# Designing a minibinder for a phosphopantetheinyl transferase

The target was phosphopantetheinyl transferase (holo-ACP synthase) from Winogradskyella.

Target sequence: MVGNDIVDIAKAKKDSNWQRPRFLDKLFTGKEQEFIKNSEDKTITVWQLWSMKEAAYKLYVQKHPSRFYAPKQFECVAHASIWKVNYKEFSCYLSIKKTTDYIVSEARLIPHKMTSELVVFKDENLKSQSQVLRDKLSERISKIESISTNSIEFQKSEFDIPIMKFDSKRMNVSLTHHGRFGAFAF

Starting minibinder sequence: MKEVTLNKEEIEVSNDDSNFKIAQKAFFKLFDMLGDSSDGEFGDIKILEIEVEEDDIKVYYEEL

Backbone model:
């Protein structure tokens, strides 16, 4: 089980006004807002925390299939050099990669190293990007499992949770894309 | 309870978006629309439900 989220930093800065009054109050807890306030780069920190919430949600719904939107209830917490997200009794671990161009957050039930694979797109067409992500994920699974890509089936559950099926196996996967960048994990 | 219909292409909804991501894109759009029309003065927004259709989403929300 895995959740991930990618943020194109340039696109996020262009397309979002997180500094608009009350934006932080609607989406972040008081503790998260204090962390943003004290950070060296507030914009990067806002989008890092947001990508962590999204990644944690995607992991959560793989374990507990549902649909809901409760961003404040997915609270990002730092303990030494370890990031976690808590939602009620649920807790998960975050691996985060930041570059000058993008942020990737990956959530799993245990401490881990980043396994999300980066994809750089030629264009910003959303349907094209979705197909490229699925094709690359299928190629990666094909190589690891030593099976034909034709024997791998992409499906979504009734809660729109992506699953790869092959050889009587079901594999939870996570796909994400924003702007010029995408990522997948399994 | 209030309702708005948002165009999926305009808010860049992807087939890979989780429900959380769709709700986030809807919230950001609503937040900008309400901020623009009220000079930044509007109630707190709580999204109650989202219905995803072919080309649009219907967003049910409250201003608290």
């Amino acid at each position: 089980m895995v959740g991930n989220d990618i943020v194109d930093i340039a696109k996020a800065k262009k397309d979002s006004n997180w500094q608009r009054p009350r934006f932080l109050d609607k989406l972040f807890t008081g503790k998260e807002q204090e962390f943003i306030k004290n950070s060296e780069d507030k914009t990067i920190t806002v989008w890092q925390l947001w990508s962590m919430k999204e990644a944690a949600y995607k992991l959560y719904v793989q374990k507990h299939p549902s649909r809901f939107y409760a961003p404040k209830q997915f609270e990002c917490v730092a303990h030494a050099s370890i990031w976690k997200v808590n939602y009620k009794e649920f807790s998960c671990y975050l691996s985060i990669k930041k570059t000058t161009d993008y942020i990737v957050s990956e959530a799993r039930l245990i401490p881990h190293k980043m396994t999300s694979e980066l994809v750089v797109f030629k264009d910003e067409n959303l349907k094209s990007q979705s197909q490229v992500l699925r094709d690359k994920l299928s190629e990666r699974i094909s190589k690891i499992e030593s099976i034909s890509t034709n024997s791998i089936e992409f499906q979504k559950s009734e809660f729109d949770i992506p699953i790869m099926k092959f050889d009587s196996k079901r594999m939870n996967v996570s796909l994400t894309h924003h702007g010029r960048f995408g990522a997948f994990a399994f | 309870m209030k309702e708005v219909t948002l165009n999926k292409e305009e808010i860049e909804v992807s087939n890979d978006d989780s429900n959380f991501k769709i709700a986030q894109k809807a919230f950001f759009k609503l937040f900008d629309m309400l901020g623009d029309s009220s000079d930044g003065e509007f109630g707190d927004i709580k999204i109650l439900e989202i219905e995803v259709e072919e080309d649009d989403i219907k967003v049910y929300y409250e201003e608290l």

All structures and effects on binding described here were computed, not measured.

## The first helix and the loop before it

The starting binder was the first template, the design against which a mutant was compared. It received Glu12→Lys, Lys21→Arg, Phe27→Met and Asp44→Asn. Glu12 and Lys21 had formed salt bridges with target Lys11 and Asp5, respectively, Phe27 had rested against target Lys26 and Leu27, and Asp44 had touched target Lys26. Predicted binding was much weaker, and the template was kept. Arg21 preserved its salt bridge and Met27 still reached target Leu27, but Lys12 lost its pairing and Asn44 had no stable partner. Removing acids beside target lysines may have hurt, although no mutation could be singled out.

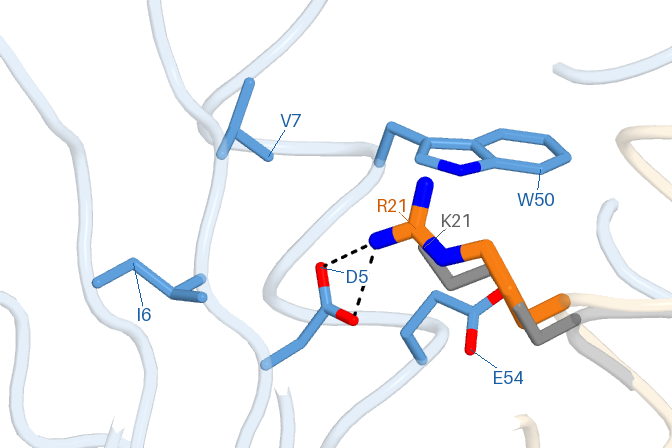
Lys21→Arg near target Asp5, Trp50 and Glu54, with the old side chain in gray, the new one in orange and target residues in blue. Only one of the repeated predictions is pictured each time, with dashes for its possible hydrogen bonds; the text goes by what most predictions agree on, which may be fewer bonds.

The next mutant combined Asn15→Glu, Phe20→Met, Ala23→Gly and Gln24→Phe. Asn15 had made a backbone hydrogen bond to target Lys156. Phe20 had occupied a largely aromatic pocket that included target Trp50, Tyr57 and Tyr69, while Ala23 touched target Tyr69 and Gln24 hydrogen-bonded to target Trp50. The combination was predicted to strengthen binding and became the template. Glu15 added a salt bridge to target Arg134, Met20 reached target Phe74, and Phe24 lay against target Leu27, Trp47 and Trp50. Gly23 made little contact. Better coverage of this hydrophobic surface was a plausible explanation, perhaps helped by the new charge pair.

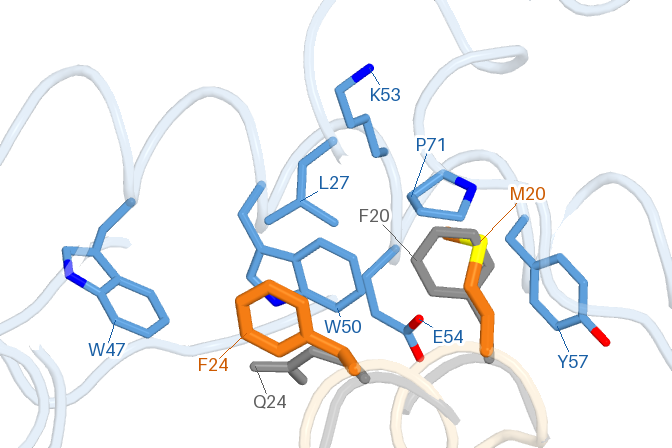
Phe20→Met and Gln24→Phe among target Leu27, Trp47, Trp50, Tyr57 and Pro71.

Asp16→Thr, Met20→Gly, Phe28→Tyr and Asp44→Glu followed. Asp16 had hydrogen-bonded to target Ser130 and His177 and paired with target Arg134, and Met20 had filled the pocket. Phe28 had contacted target Ser16, Phe23 and Trp47, and Asp44 had paired with target Lys26. This mutant was a far poorer predicted binder and was discarded. Tyr28 gained a hydrogen bond to the backbone of target Asn17, and Glu44 switched to target Arg22. However, Thr16 lost the aspartate's polar bonds, and glycine left the pocket nearly empty. Either loss could have been costly.

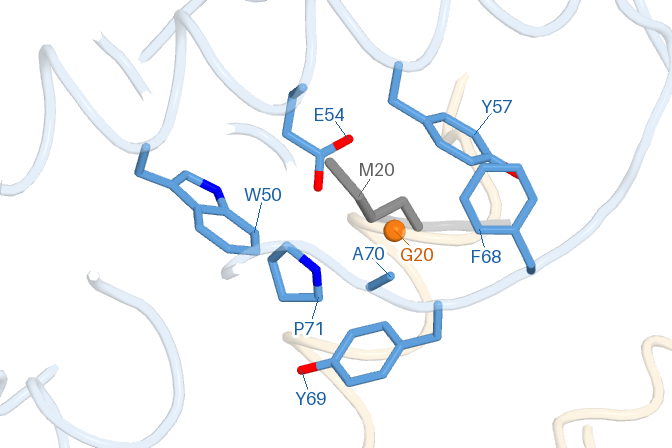
Met20→Gly beside target Trp50, Tyr57, Tyr69 and Pro71.

Glu12→Arg and Ser18→Glu were made together. Glu12 had paired with target Lys11, while Ser18 had hydrogen-bonded to target Glu54 beside Tyr57 and Lys58. The mutations were predicted to weaken binding greatly and were dropped. Arg12 reached the backbone of target Glu124 but put a positive charge near target Lys11. Glu18 lost the serine's hydrogen bond, and binder Met20 lost contact with target Trp50. Charge repulsion and a poor fit at position 18 were both possible causes.

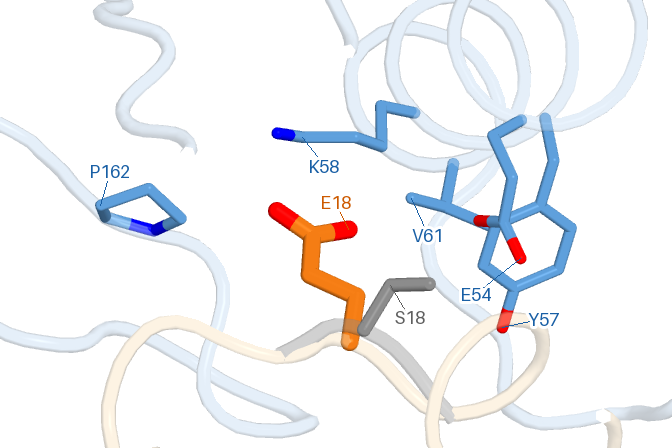
Ser18→Glu near target Glu54, Tyr57 and Lys58.

Another mutant carried Glu15→Ala, Asn19→Pro, Gly23→Leu and Phe24→Gln. Glu15 had paired with target Arg134, and Asn19 had touched target Arg67 and hydrogen-bonded to the backbone of target Phe68. Gly23 had only grazed target Tyr69, whereas Phe24 had covered the tryptophan patch. The mutant was predicted to bind more weakly, so the template stood. Pro19 touched target Tyr57 and Arg67, and Leu23 met target Tyr69, but Ala15 lacked the salt bridge. Gln24 regained its hydrogen bond to target Trp50 while giving up target Leu27 and Trp47, probably a poor exchange on so nonpolar a surface.

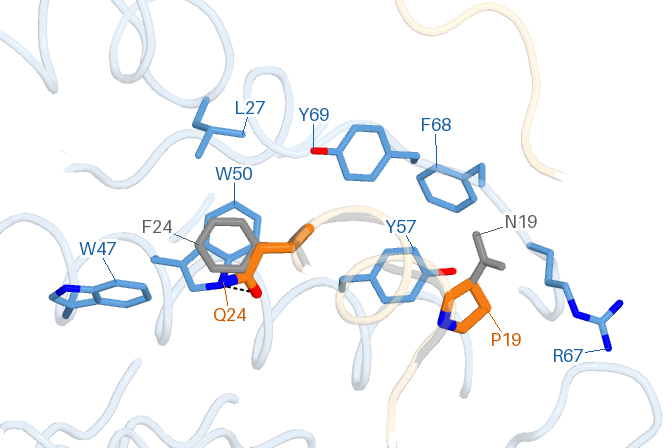
Phe24→Gln and Asn19→Pro with target Leu27, Trp47, Trp50, Tyr57 and Arg67.

Ser18→Val changed only the serine that hydrogen-bonded to target Glu54. Predicted binding was much weaker, and serine was retained. Valine still touched target Tyr57 and Lys58 but could not make the hydrogen bond, and binder Met20 again lost target Trp50. Since both a charged and a nonpolar replacement showed this pattern, a small hydroxyl-bearing residue here probably helped to seat the start of the helix.

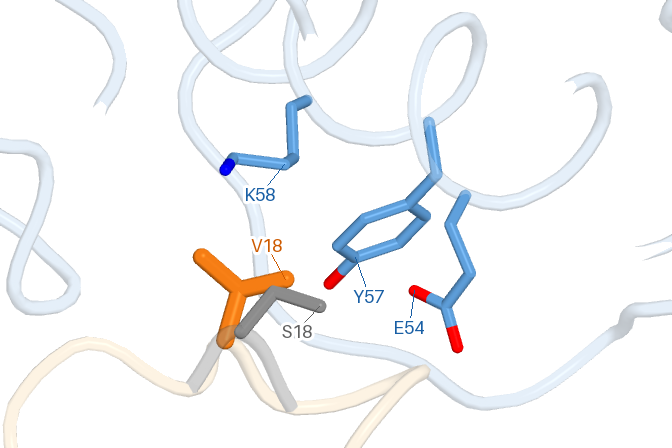
Ser18→Val beside target Glu54, Tyr57 and Lys58.

Asn19→Tyr replaced the neighboring residue, which had contacted target Arg67 and the backbone of target Phe68. This single mutation was predicted to strengthen binding and entered the template. Tyr19 gave up the hydrogen bond and lay against both target residues. An aromatic ring offers a broad surface to arginine and phenylalanine, which probably outweighed the lost bond.

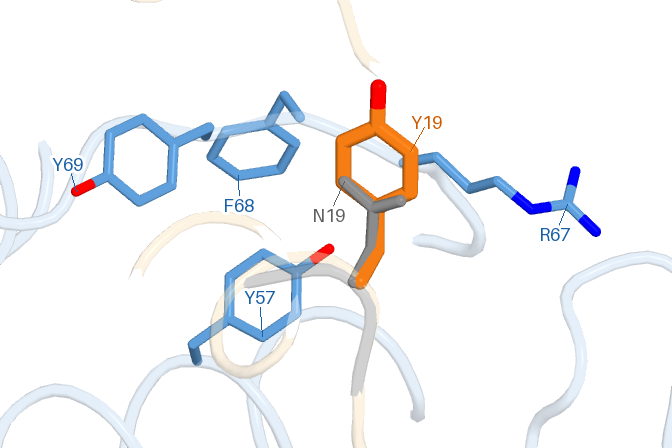
Asn19→Tyr near target Tyr57, Arg67 and Phe68.

The new template received Ser14→Thr, Glu15→Asp, Tyr19→Asp and Lys21→Leu. Ser14 had hydrogen-bonded to target His177, Glu15 and Lys21 had paired with target Arg134 and Asp5, and Tyr19 had covered target Arg67 and Phe68. The result was a far poorer predicted binder, which was set aside. Thr14 kept its hydrogen bond, but Asp15 and Leu21 lost their salt bridges. Asp19 gained one with target Arg67 while leaving target Phe68. Losing the ring may have contributed, but the mutations could not be separated.

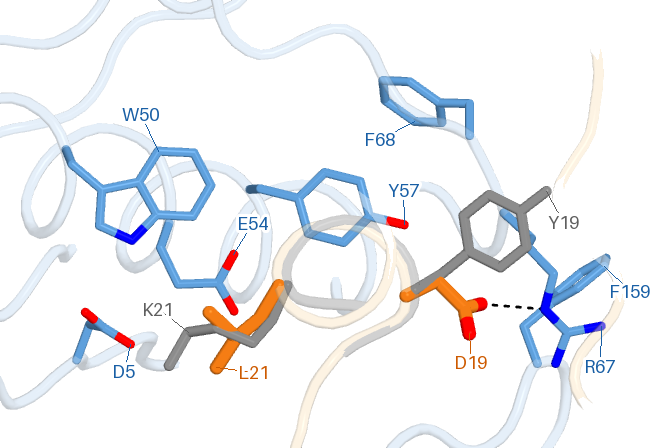
Lys21→Leu and Tyr19→Asp with target Asp5, Trp50, Glu54, Arg67 and Phe68.

## The helix face and the basic rim

Lys46→Glu reversed a charge in the binder's second strand, where the lysine had only brushed target Lys26. Predicted binding was essentially unchanged, and the mutation was not kept. Glu46 did form a salt bridge with target Lys26, but such pairs at the edge of an interface compete with water and may add little.

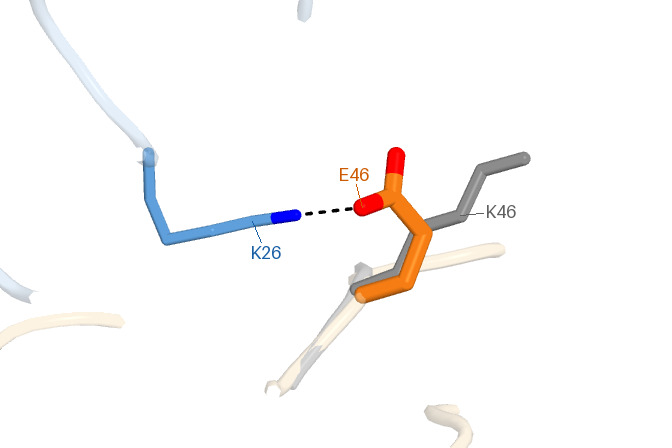
Lys46→Glu next to target Lys26.

Gly35→Tyr was paired with Ile50→Leu. Gly35 had scarcely reached target Arg20, and Ile50 had lacked a stable target contact. This mutant was predicted to bind more tightly and became the template. Tyr35 lay against target Arg20 and Pro21, while binder Gly40 and Asp44 gained a backbone hydrogen bond and a salt bridge, respectively, with target Arg22. Leu50 still had no stable partner, making the added ring the likelier cause, though it was not tested alone.

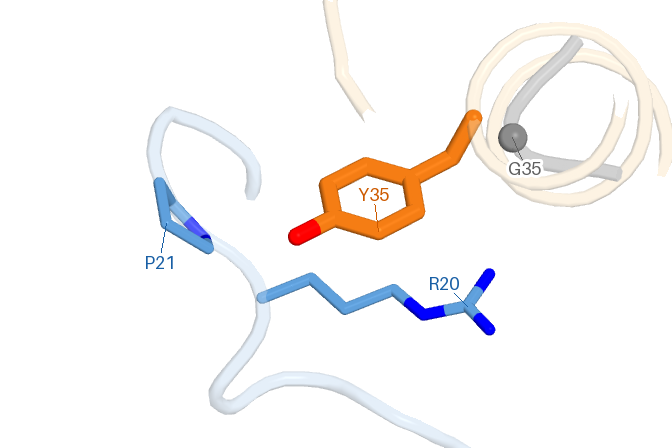
Gly35→Tyr beside target Arg20 and Pro21.

Lys21→Leu returned, this time with Phe27→Ala. Lys21 had contacted target Asp5 and Glu54, and Phe27 had rested on target Phe23, Lys26 and Leu27. Predicted binding stayed about the same, as did the template. Leu21 turned to target Trp50, and Ala27 only skimmed target Tyr69. Neither the salt bridge nor the ring seemed essential, although the new hydrophobic contact may have offset a loss.

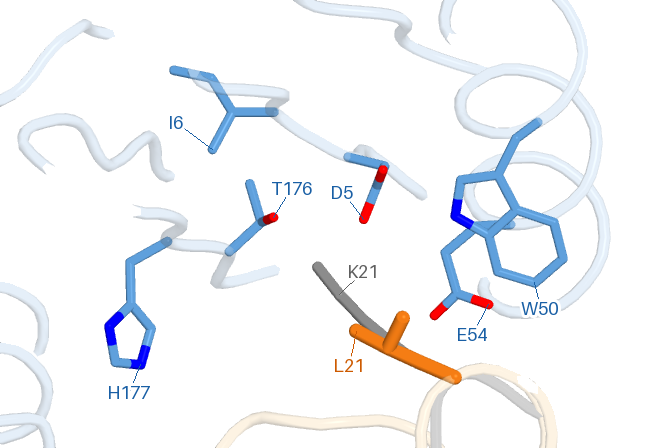
Lys21→Leu near target Asp5, Trp50 and Glu54.

Phe27→Leu, Asp36→Glu, Phe42→Trp and Asp44→Glu came next. Phe27 had covered the same patch, Asp36 had paired with target Arg20, Phe42 had made a backbone hydrogen bond to target Arg22, and Asp44 had paired with target Arg22 and Lys26. The set was predicted to weaken binding and was not adopted. Leu27 and Glu44 kept most of the old contacts. Glu36 lost its partner, and Trp42 exchanged the backbone bond for contact with target Arg20 and Pro21. The larger side chains may have disturbed the fit around this arginine-rich loop.

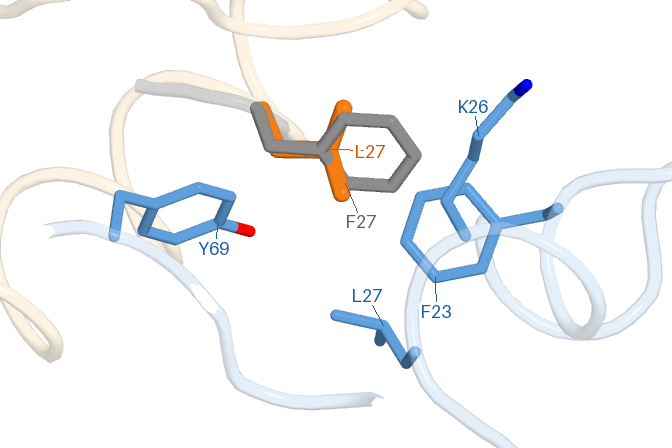
Phe27→Leu with target Phe23, Lys26, Leu27 and Tyr69.

Glu41→Asp shortened a binder loop residue that had no stable target contact. It made no appreciable difference to predicted binding and was left out. Asp41 also found no partner, as suited a conservative change outside the interface.

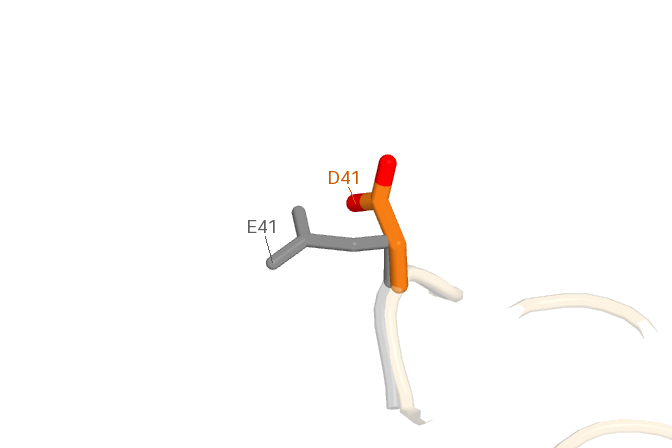
Glu41→Asp, with no target residue close enough to be drawn.

A further mutant combined Phe28→Ala, Phe31→Asn, Ile45→Tyr and Lys46→Glu. Phe28 had contacted target Ser16, Phe23 and Trp47, and Phe31 had contacted target Arg20, Arg22 and Phe23. Ile45 had just reached target Lys26, and Lys46 now had no stable partner. Predicted binding was stronger, and all four mutations entered the template. Ala28 and Glu46 made little contact, but Asn31 hydrogen-bonded to the backbone of target Pro21. Tyr45 lay along target Arg22 and Lys26, with a backbone hydrogen bond to the lysine. Binder Phe24 also reached target Phe23. Removing bulky rings may have let the surfaces settle together, although the credit belonged to the set.

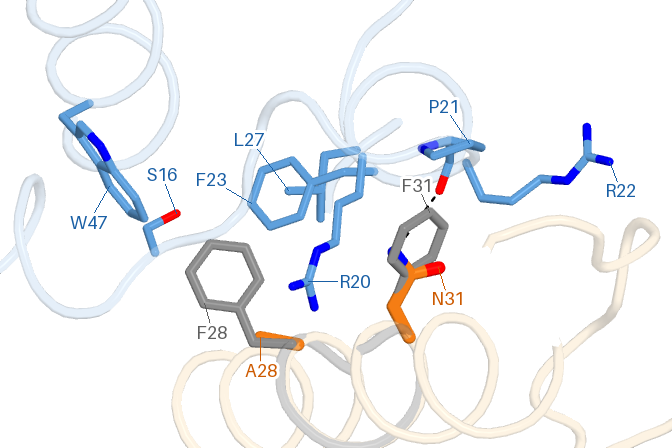
Phe31→Asn and Phe28→Ala near target Arg20, Pro21, Arg22, Phe23 and Trp47.

## Both flanks and the aromatic center

Glu15→Gln, Tyr35→Arg, Asp44→Ser and Ile47→Tyr were then introduced. Glu15 and Asp44 had paired with target Arg134 and Lys26, Tyr35 had covered target Arg20 and Pro21, and Ile47 had lightly touched target Tyr69. The mutant was predicted to bind much more weakly and was discarded. Tyr47 met target Lys26, but Gln15 and Ser44 lacked the salt bridges, and Arg35 brought a like charge close to target Arg20. Trading a ring and an acid for more positive charge probably suited the basic rim poorly.

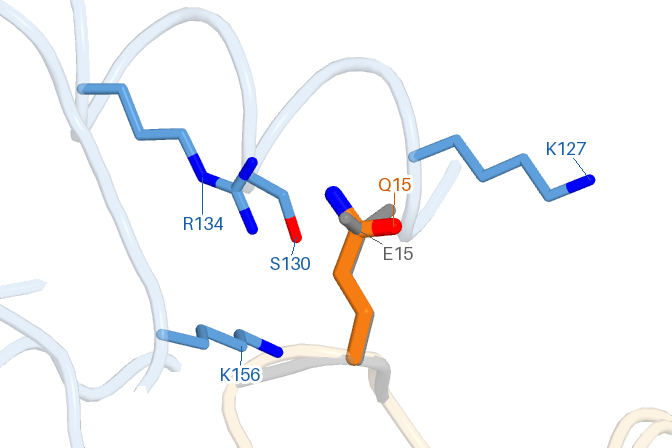
Glu15→Gln near target Lys127, Ser130, Arg134 and Lys156.

Phe27→Leu was tried with Phe42→Tyr. Phe27 had touched target Phe23, Lys26 and Leu27, while Phe42 had lain against target Pro21 and Arg22. Predicted binding was comparable, and the template was retained. Leu27 lost target Phe23. Tyr42 kept the backbone bond to target Arg22 and added a hydrogen bond to the backbone of target Pro21. Both positions seemed to tolerate these modest changes.

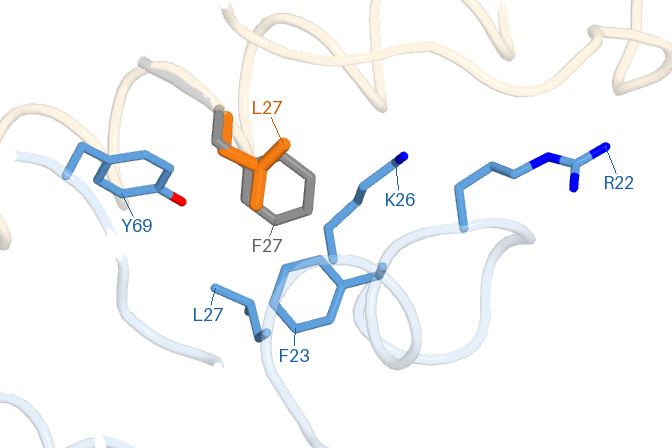
Phe27→Leu beside target Phe23, Lys26 and Leu27.

Glu15→Asp, Phe24→Trp, Asn31→Ser and Tyr45→Glu formed another mutant. Glu15 had paired with target Arg134, Phe24 had covered the tryptophan patch, Asn31 had bonded to the backbone of target Pro21, and Tyr45 had lain along target Arg22 and Lys26. These mutations were predicted to weaken binding sharply and were dropped. Asp15 and Glu45 kept only their backbone bonds, and Ser31 lost its hydrogen bond. Trp24 still touched target Trp50, but binder Met20 and Lys21 no longer did. The larger ring may have crowded its neighbors, compounding the losses at the rim.

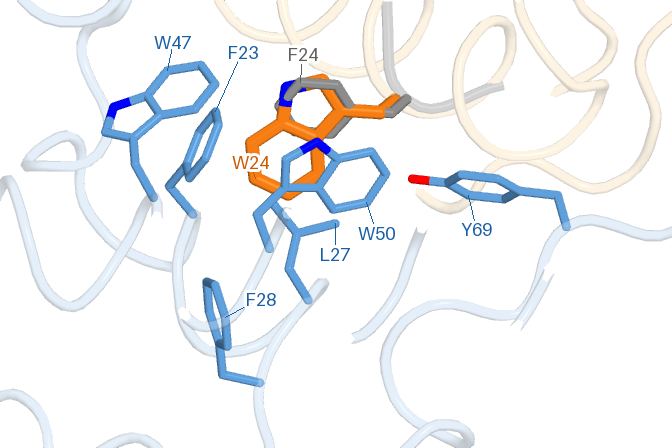
Phe24→Trp among target Phe23, Leu27, Trp47 and Trp50.

Glu12→Gln and Glu15→Gln neutralized the acids that had paired with target Lys11 and Arg134. Predicted binding hardly changed, and the glutamates were kept. Gln12 hydrogen-bonded to target Lys11 and no longer placed a negative charge near target Asp15. Gln15 retained its contact with target Ser130 and its backbone bond to target Lys156. These salt bridges thus appeared dispensable, suggesting that the earlier mutant containing Gln15 had suffered mainly from its other mutations.

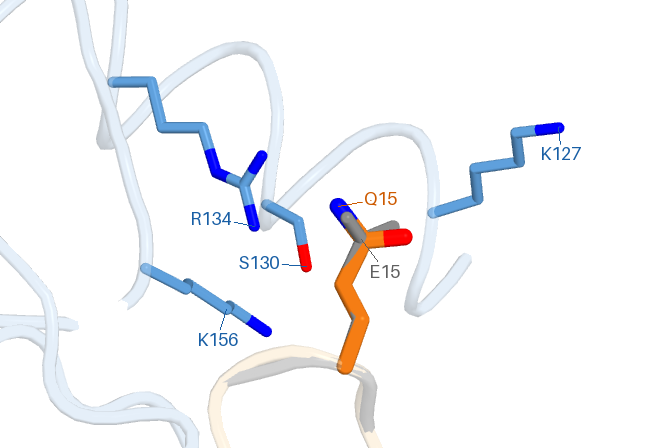
Glu15→Gln with target Ser130, Arg134 and Lys156.

## The assembled interface

The best design was the template established by Phe28→Ala, Phe31→Asn, Ile45→Tyr and Lys46→Glu. It also carried Asn15→Glu, Asn19→Tyr, Phe20→Met, Ala23→Gly, Gln24→Phe, Gly35→Tyr and Ile50→Leu. It was predicted to bind much more tightly than the starting binder, and its interface was modeled with confidence.

Final sequence: MKEVTLNKEEIEVSEDDSYMKIGFKAFAKLNDMLYDSSDGEFGDYEILELEVEEDDIKVYYEEL

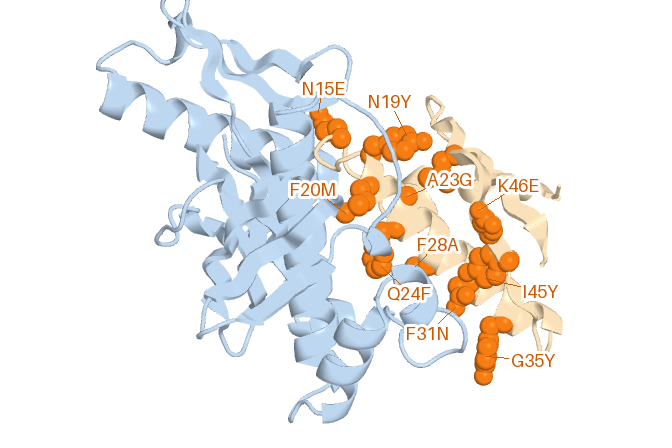
The final complex, with the target in pale blue, the binder in pale orange and side chains that differ from the start as orange spheres.

The predictions favored a hydrophobic center, with binder Met20 in the pocket around target Trp50, Tyr57 and Tyr69, and binder Phe24 over target Leu27, Trp47 and Trp50. Beside it, they favored a small hydrogen-bond donor, Ser18, for target Glu54 and an aromatic ring, Tyr19, for target Arg67 and Phe68. These last two preferences had the clearest support, because each was tested by a single mutation.

Evidence from combined mutations favored Asp16 for target Ser130, Arg134 and His177. Along the basic rim of target Arg20, Arg22 and Lys26, it favored tyrosines at binder positions 35 and 45, aspartates at 36 and 44, and smaller residues at 28 and 31. Binder positions 21, 27, 41 and 46 were more permissive, and glutamine served about as well as glutamate at 12 and 15.

The predictions argued most directly against replacing Ser18. They also cautioned against emptying the pocket at position 20, putting glutamine or tryptophan at 24, and placing positive charges near target Lys11 or Arg20.